# Side-chain edits in a minibinder against a winged helix protein

The target, a bacterial winged helix DNA-binding protein: MVRRAPSTEVDAEYLHRLEDAKRASVAQLLFRCARRVDELAVATLELPPGAPRPRRAHTALFPHLDFEGRRLTDLASAVGVTKQAVGPLLDELEEMGVVERIPDPVDGRAKLVRFSAKGREALLHGLTHLKEVEARLAEGIGAKKMRALHDALLALDAHLDDLGA

The 78-residue starting binder: MNVDYLSESQKEHLVRSFGRYIGISYEDVEEVLRENAGKSAEEKLLALAEKQYGEEAEKKLEQELVYSIIFFKILLYL

Predicted complex (target, then binder):
């Protein structure tokens, strides 16, 4: 009788149990599908090979940018860095066309930082791209299931808002 | 590796949307696409860039494609 290697047997049984547990979890599926939809959407973009990516320091600013404008000091505080640290990052984003500085209408000597006009159009383009990918996904899983998913996500999002998440 | 998941009509819709993003009017985008019917999405993107940027089209197209990645990733935070 040939004894099987213990680590091989344990690894296979463990992996099976883990996979079952992951498929039973709505939250795990949500994270997994979000990653995979993002990867699919990126794969369908017409991008040059080796296209530069925004640095981590830039992406930390993204949740705090808006369309009406925020003062540089407010952005620095929101990210948890000094005004001196955030200024150069905003300069780089402005050079890339992501943001613009405008005069503060309350105090014309101060500046506000907001998404540029070009940046606002680019956001619409990105959303259009996501909707095209979603249309193909809907063909694959069926329109009824996609609508049900959409309704469920809206309900979850609203509940998370109520919790202060 | 390219994943050719989108249909040709979906690609053309995205080319239109890209034209709007780089500042071309709705009417001019449609005219450029009519003049370039049957061409690839890449060729149509270049034609739009030529309309908007003239002699700098190839350089500017590359920059605008790169910048579009940035805005696509911003959607994850909005």

The binder's N-terminal loop and helix 1 lay mainly along the target helix running from Lys118 to Leu137. Binder helix 4 covered a largely hydrophobic surface that included target Pro54, Phe62, Met96 and Leu123. All structures and binding effects here were computed rather than measured, and they may be mistaken.

## Helix 1 and the C-terminal segment

The first step was Gln10Tyr in helix 1, where the glutamine had hydrogen-bonded to the side chain and backbone of target Glu132 and touched Arg136. Predicted affinity fell sharply. No reliable binding pose emerged, perhaps because a rigid ring could not reproduce the amide's hydrogen bonds. The starting binder remained the parent sequence.

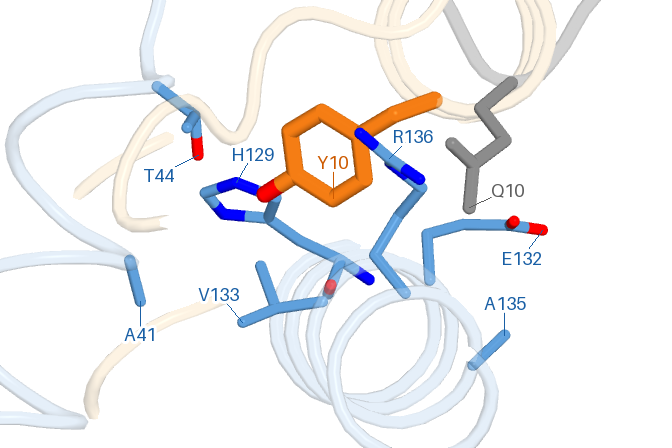
Gln10Tyr overlaid on the earlier pose near target Glu132 and Arg136, with the old side chain gray, the new one orange and target residues blue. In every panel, a dashed line is a polar contact in that particular model; only those that persist from model to model count as bonds in the text.

Ile70Phe changed a helix 4 residue that had rested against target Pro54, Phe62 and Met96. The edit was predicted to boost binding and entered the parent sequence. The ring kept Pro54 and Met96, gave up Phe62 and reached Arg53 and His58, while binder Val66 and Lys73 gained packing. A broader hydrophobic side chain probably filled this space better.

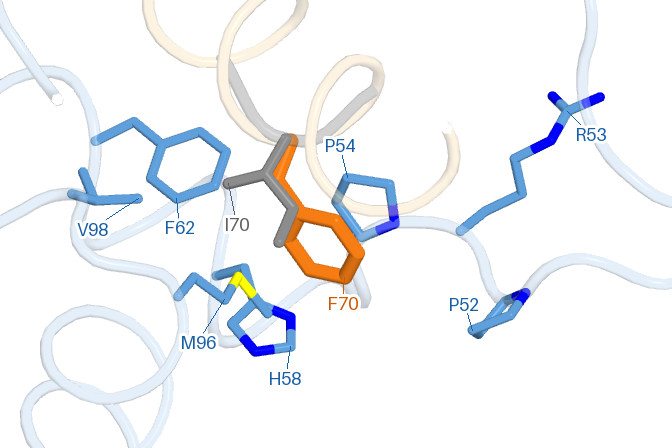
Ile70Phe among target Arg53, Pro54, His58, Phe62 and Met96.

Next came His13Tyr in helix 1, replacing another hydrogen-bond partner of target Glu132. It was predicted to be strongly deleterious, and the binder could not be placed with confidence. Tyrosine's hydroxyl sits farther out than histidine's nitrogens, so it may have overshot the carboxylate.

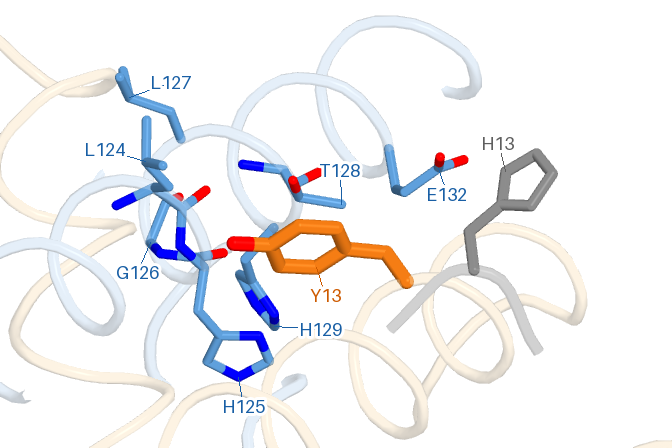
His13Tyr overlaid on the earlier pose, near target Thr128 and Glu132.

Gln10Tyr was then tried with Phe70 present, the glutamine still contacting target Glu132 and Arg136. Predicted affinity was again much lower, with no dependable pose. Better packing on helix 4 apparently could not offset the change on helix 1.

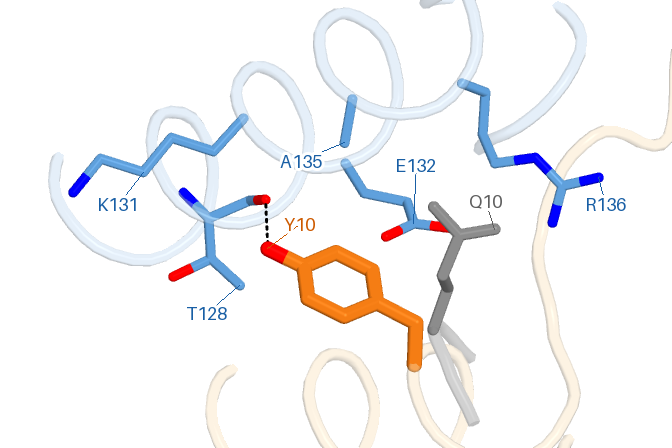
Gln10Tyr beside target Glu132, Ala135 and Arg136.

At the binder's C-terminus, Leu78Ser replaced a leucine lying against target Phe115 and Leu123. This was computed to be highly unfavorable. The pose became uncertain, plausibly because small, polar serine left that hydrophobic patch uncovered.

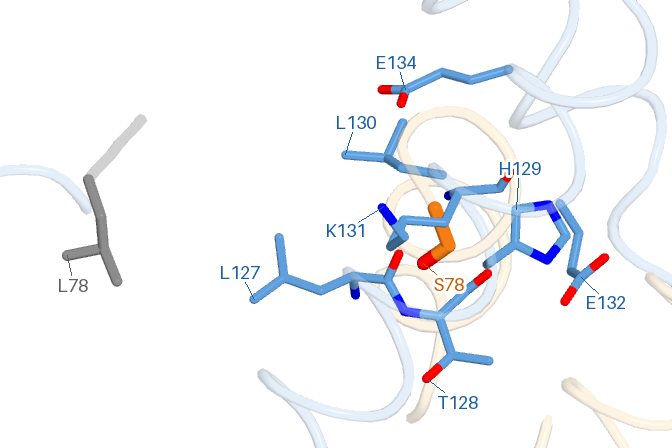
Leu78Ser overlaid on the earlier pose, with target Leu127, Leu130 and Lys131.

Phe18Ser removed a helix 1 ring that had leaned on target His125. The edit was predicted to diminish binding greatly, and it gave no trustworthy complex. Beyond that contact, the phenylalanine may have helped hold the binder's own helices together.

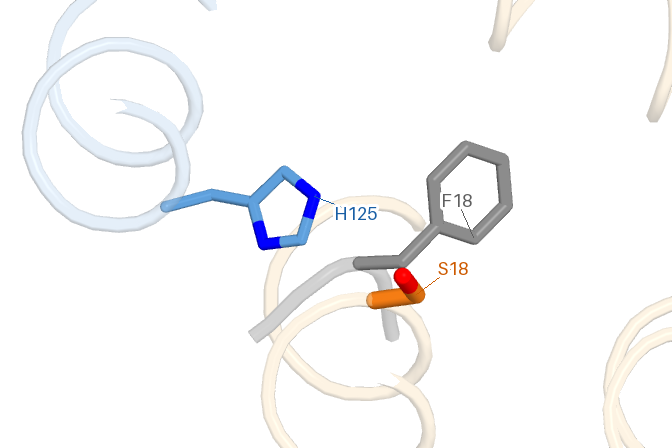
Phe18Ser next to target His125.

## Contacts around the target's charged residues

Glu64Tyr altered the helix 4 glutamate that had formed a salt bridge with target Lys118. Predicted affinity fell. The tyrosine hydrogen-bonded to and packed against target His125 instead, and binder Tyr21 also lost touch with Lys118. The new neutral contact was probably worth less than the charge pair.

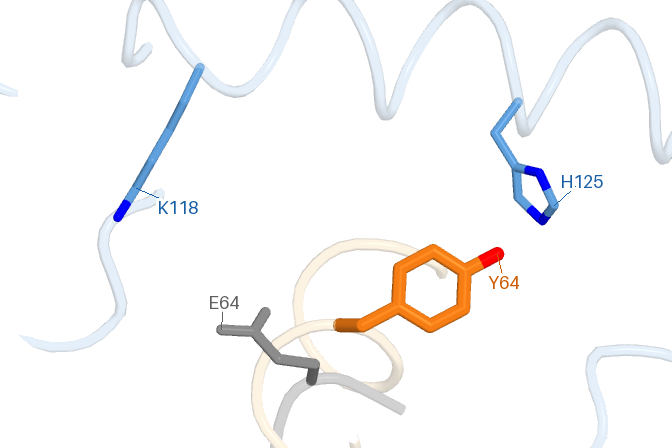
Glu64Tyr with target Lys118 and His125.

In helix 3, Leu45Val shortened a residue that had only grazed target Glu46. Predicted affinity was far lower, and the binding mode was unresolved. So faint a contact did not explain this. Valine, which suits helices less well, might have disturbed the binder's fold.

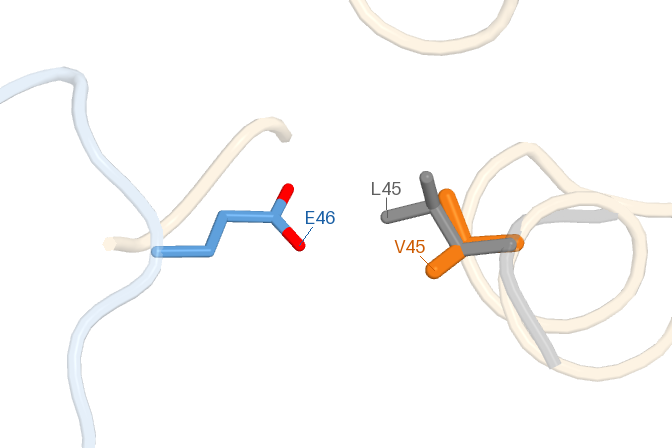
Leu45Val overlaid on the earlier pose, near target Glu46.

His13Ile revisited the histidine hydrogen-bonded to target Glu132. It was computed to be very unfavorable and yielded no convincing pose. Isoleucine's side chain cannot hydrogen-bond, and together with the tyrosine result this suggested a need for a donor of suitable reach.

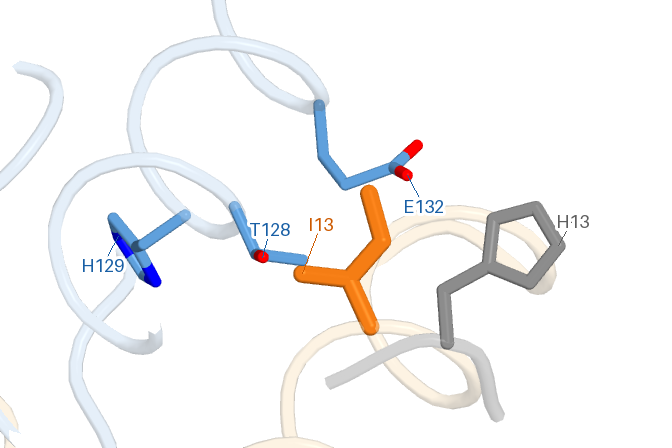
His13Ile overlaid on the earlier pose, by target Thr128, His129 and Glu132.

Phe72Tyr added a hydroxyl to a helix 4 ring nestled against target Ala41, Val42 and Leu130. The step was predicted to be neutral, so the parent sequence kept phenylalanine. Tyrosine preserved those contacts and hydrogen-bonded to target Asp38, a gain that may only have repaid the cost of stripping water from both groups.

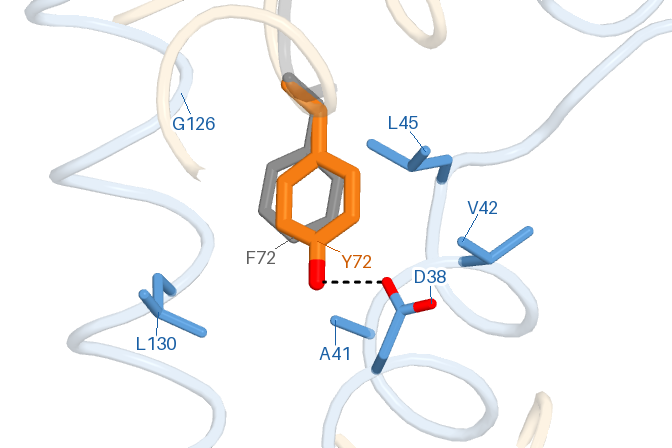
Phe72Tyr among target Asp38, Ala41, Val42 and Leu130.

## Binder tyrosines along the target helix

Tyr21Met changed a helix 1 residue then touching target Lys118, Glu121 and Ala122. Predicted affinity rose, and Met21 joined Phe70 in the parent sequence. Methionine kept target Glu121 and Ala122 and traded Lys118 for His125. Its flexible chain may have fitted the helix surface better, although packing also appeared elsewhere, including binder Tyr67 against target Val98.

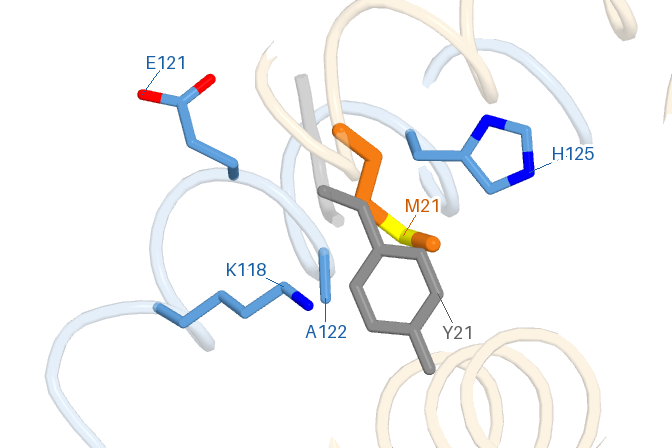
Tyr21Met alongside target Lys118, Glu121, Ala122 and His125.

In the N-terminal loop, Tyr5Trp enlarged a residue that had packed against target Leu40 and Arg136 and hydrogen-bonded to the backbone of Arg136 and Leu137. Predicted affinity was essentially unchanged, and tyrosine stayed. Tryptophan added packing with target Thr44, Val133 and Leu137 but lost the bonds to the target backbone, while its own backbone still bonded to Arg136. Gains and losses seemingly cancelled.

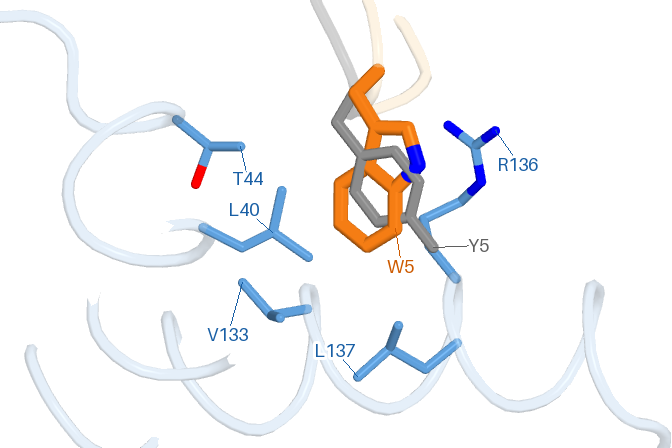
Tyr5Trp with target Leu40, Thr44, Val133, Arg136 and Leu137.

Tyr67Met replaced a helix 4 tyrosine that had contacted target Gly97, Val98, Lys118 and Ala122, with hydrogen bonds to Ser116 and the Gly119 backbone. The edit was predicted to be beneficial and was carried forward. Methionine retained only Gly97 and Lys118, so its own contacts did not explain the gain. It may have let other residues settle, since binder Tyr53 now hydrogen-bonded to target Lys118 and binder Val66 reached target Met96.

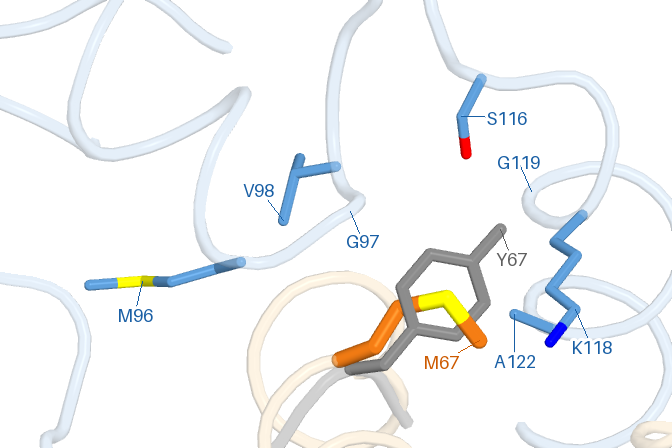
Tyr67Met near target Gly97, Val98, Ser116 and Lys118.

## Binder leucines facing the same helix

Leu6Glu put a charge in the N-terminal loop, where leucine had touched target Thr44, Glu132 and Val133. Predicted affinity fell steeply, leaving no well-defined pose. Glutamate likely sacrificed hydrophobic packing and may also have repelled Glu132.

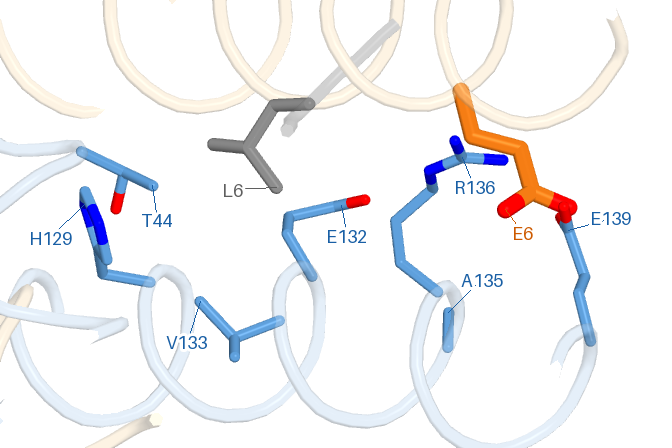
Leu6Glu overlaid on the earlier pose, near target Thr44, Glu132 and Val133.

Leu14Ser shrank a helix 1 side chain that had spanned target Thr128, His129 and Glu132. It was predicted to be severely deleterious. Serine reached only Thr128, forming a hydrogen bond, and the binder shifted, losing bonds from its Tyr5 and Gln10 to the target backbone. Leucine's bulk had probably kept this region aligned.

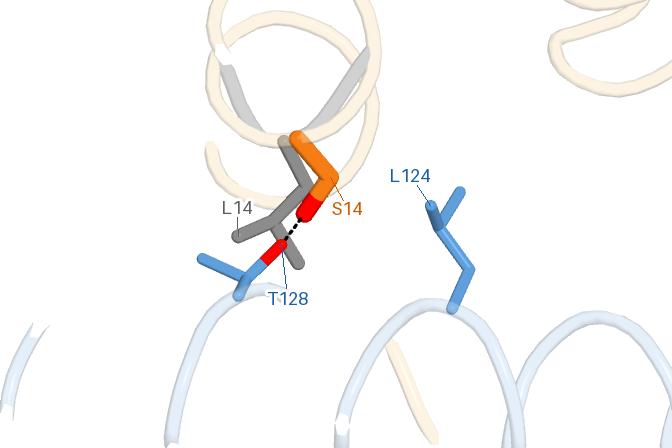
Leu14Ser near target Leu124 and Thr128, with the old binder overlaid on the new pose.

Leu6Gly deleted the side chain that had met target Thr44, Glu132 and Val133. Predicted affinity was much lower, and the binder's placement was unclear. Glycine is uncharged, so lost leucine packing was the simplest explanation for both edits here, though it may also have loosened the loop.

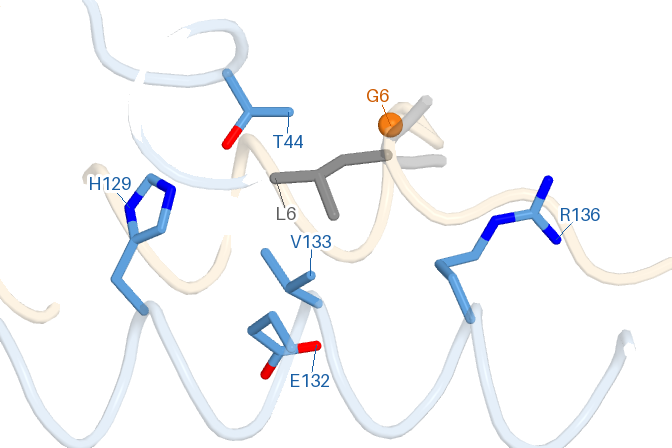
Leu6Gly overlaid on the earlier pose, beside target Thr44, Glu132 and Val133.

In helix 4, Leu75His exchanged a leucine seated on target Gly126, Leu127 and Leu130. The step was predicted to diminish binding drastically, with no credible docked structure. A polar ring was presumably a poor match for this close hydrophobic contact.

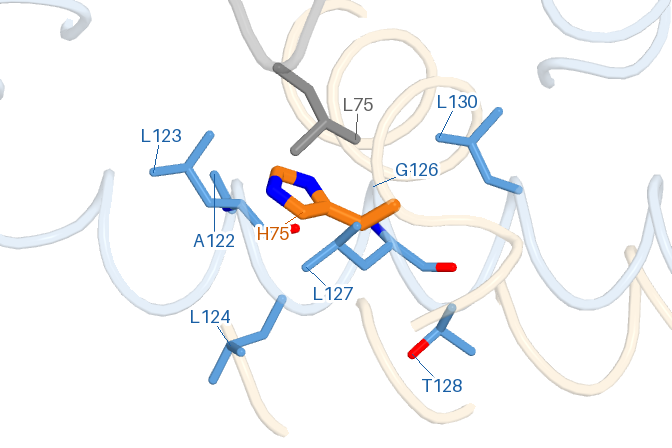
Leu75His overlaid on the earlier pose, against target Gly126, Leu127 and Leu130.

## The whole interface

The best design combined Ile70Phe, Tyr21Met and Tyr67Met, and its predicted affinity was far higher than the starting binder's, with a confidently modelled interface.

Its sequence: MNVDYLSESQKEHLVRSFGRMIGISYEDVEEVLRENAGKSAEEKLLALAEKQYGEEAEKKLEQELVMSIFFFKILLYL

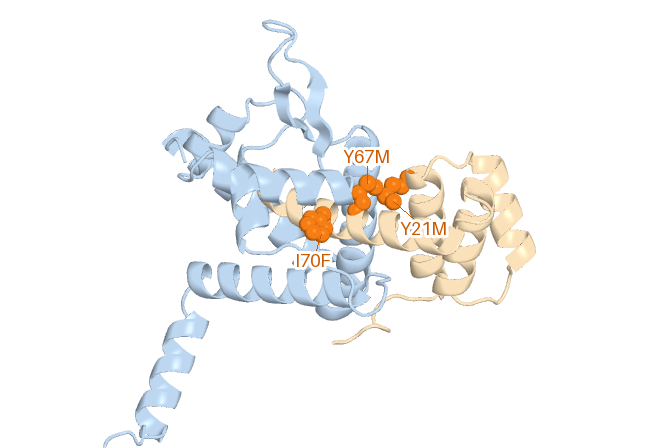
The final complex, with the target pale blue, the binder pale orange and the side chains of Met21, Met67 and Phe70 as orange spheres.

The predictions favored a hydrophobic face on binder helix 4 and its tail: phenylalanine at 70 against target Pro54 and Met96, either phenylalanine or tyrosine at 72, and leucines at 75 and 78. Binder Phe71, Ile74 and Tyr77 extended that face but were not varied. Along the target helix, the predictions favored binder Leu6, Leu14 and Phe18, a large aromatic at 5, and methionine over tyrosine at 21 and 67.

The preferred polar partners were binder Gln10 and His13 for target Glu132, and binder Glu64 for target Lys118. The predictions argued against replacing these with large rings or hydrophobic groups, shortening binder Leu45, or making the hydrophobic anchors small, polar or charged. They favored preserving packing and existing polar pairs over trading either for a new hydrogen bond.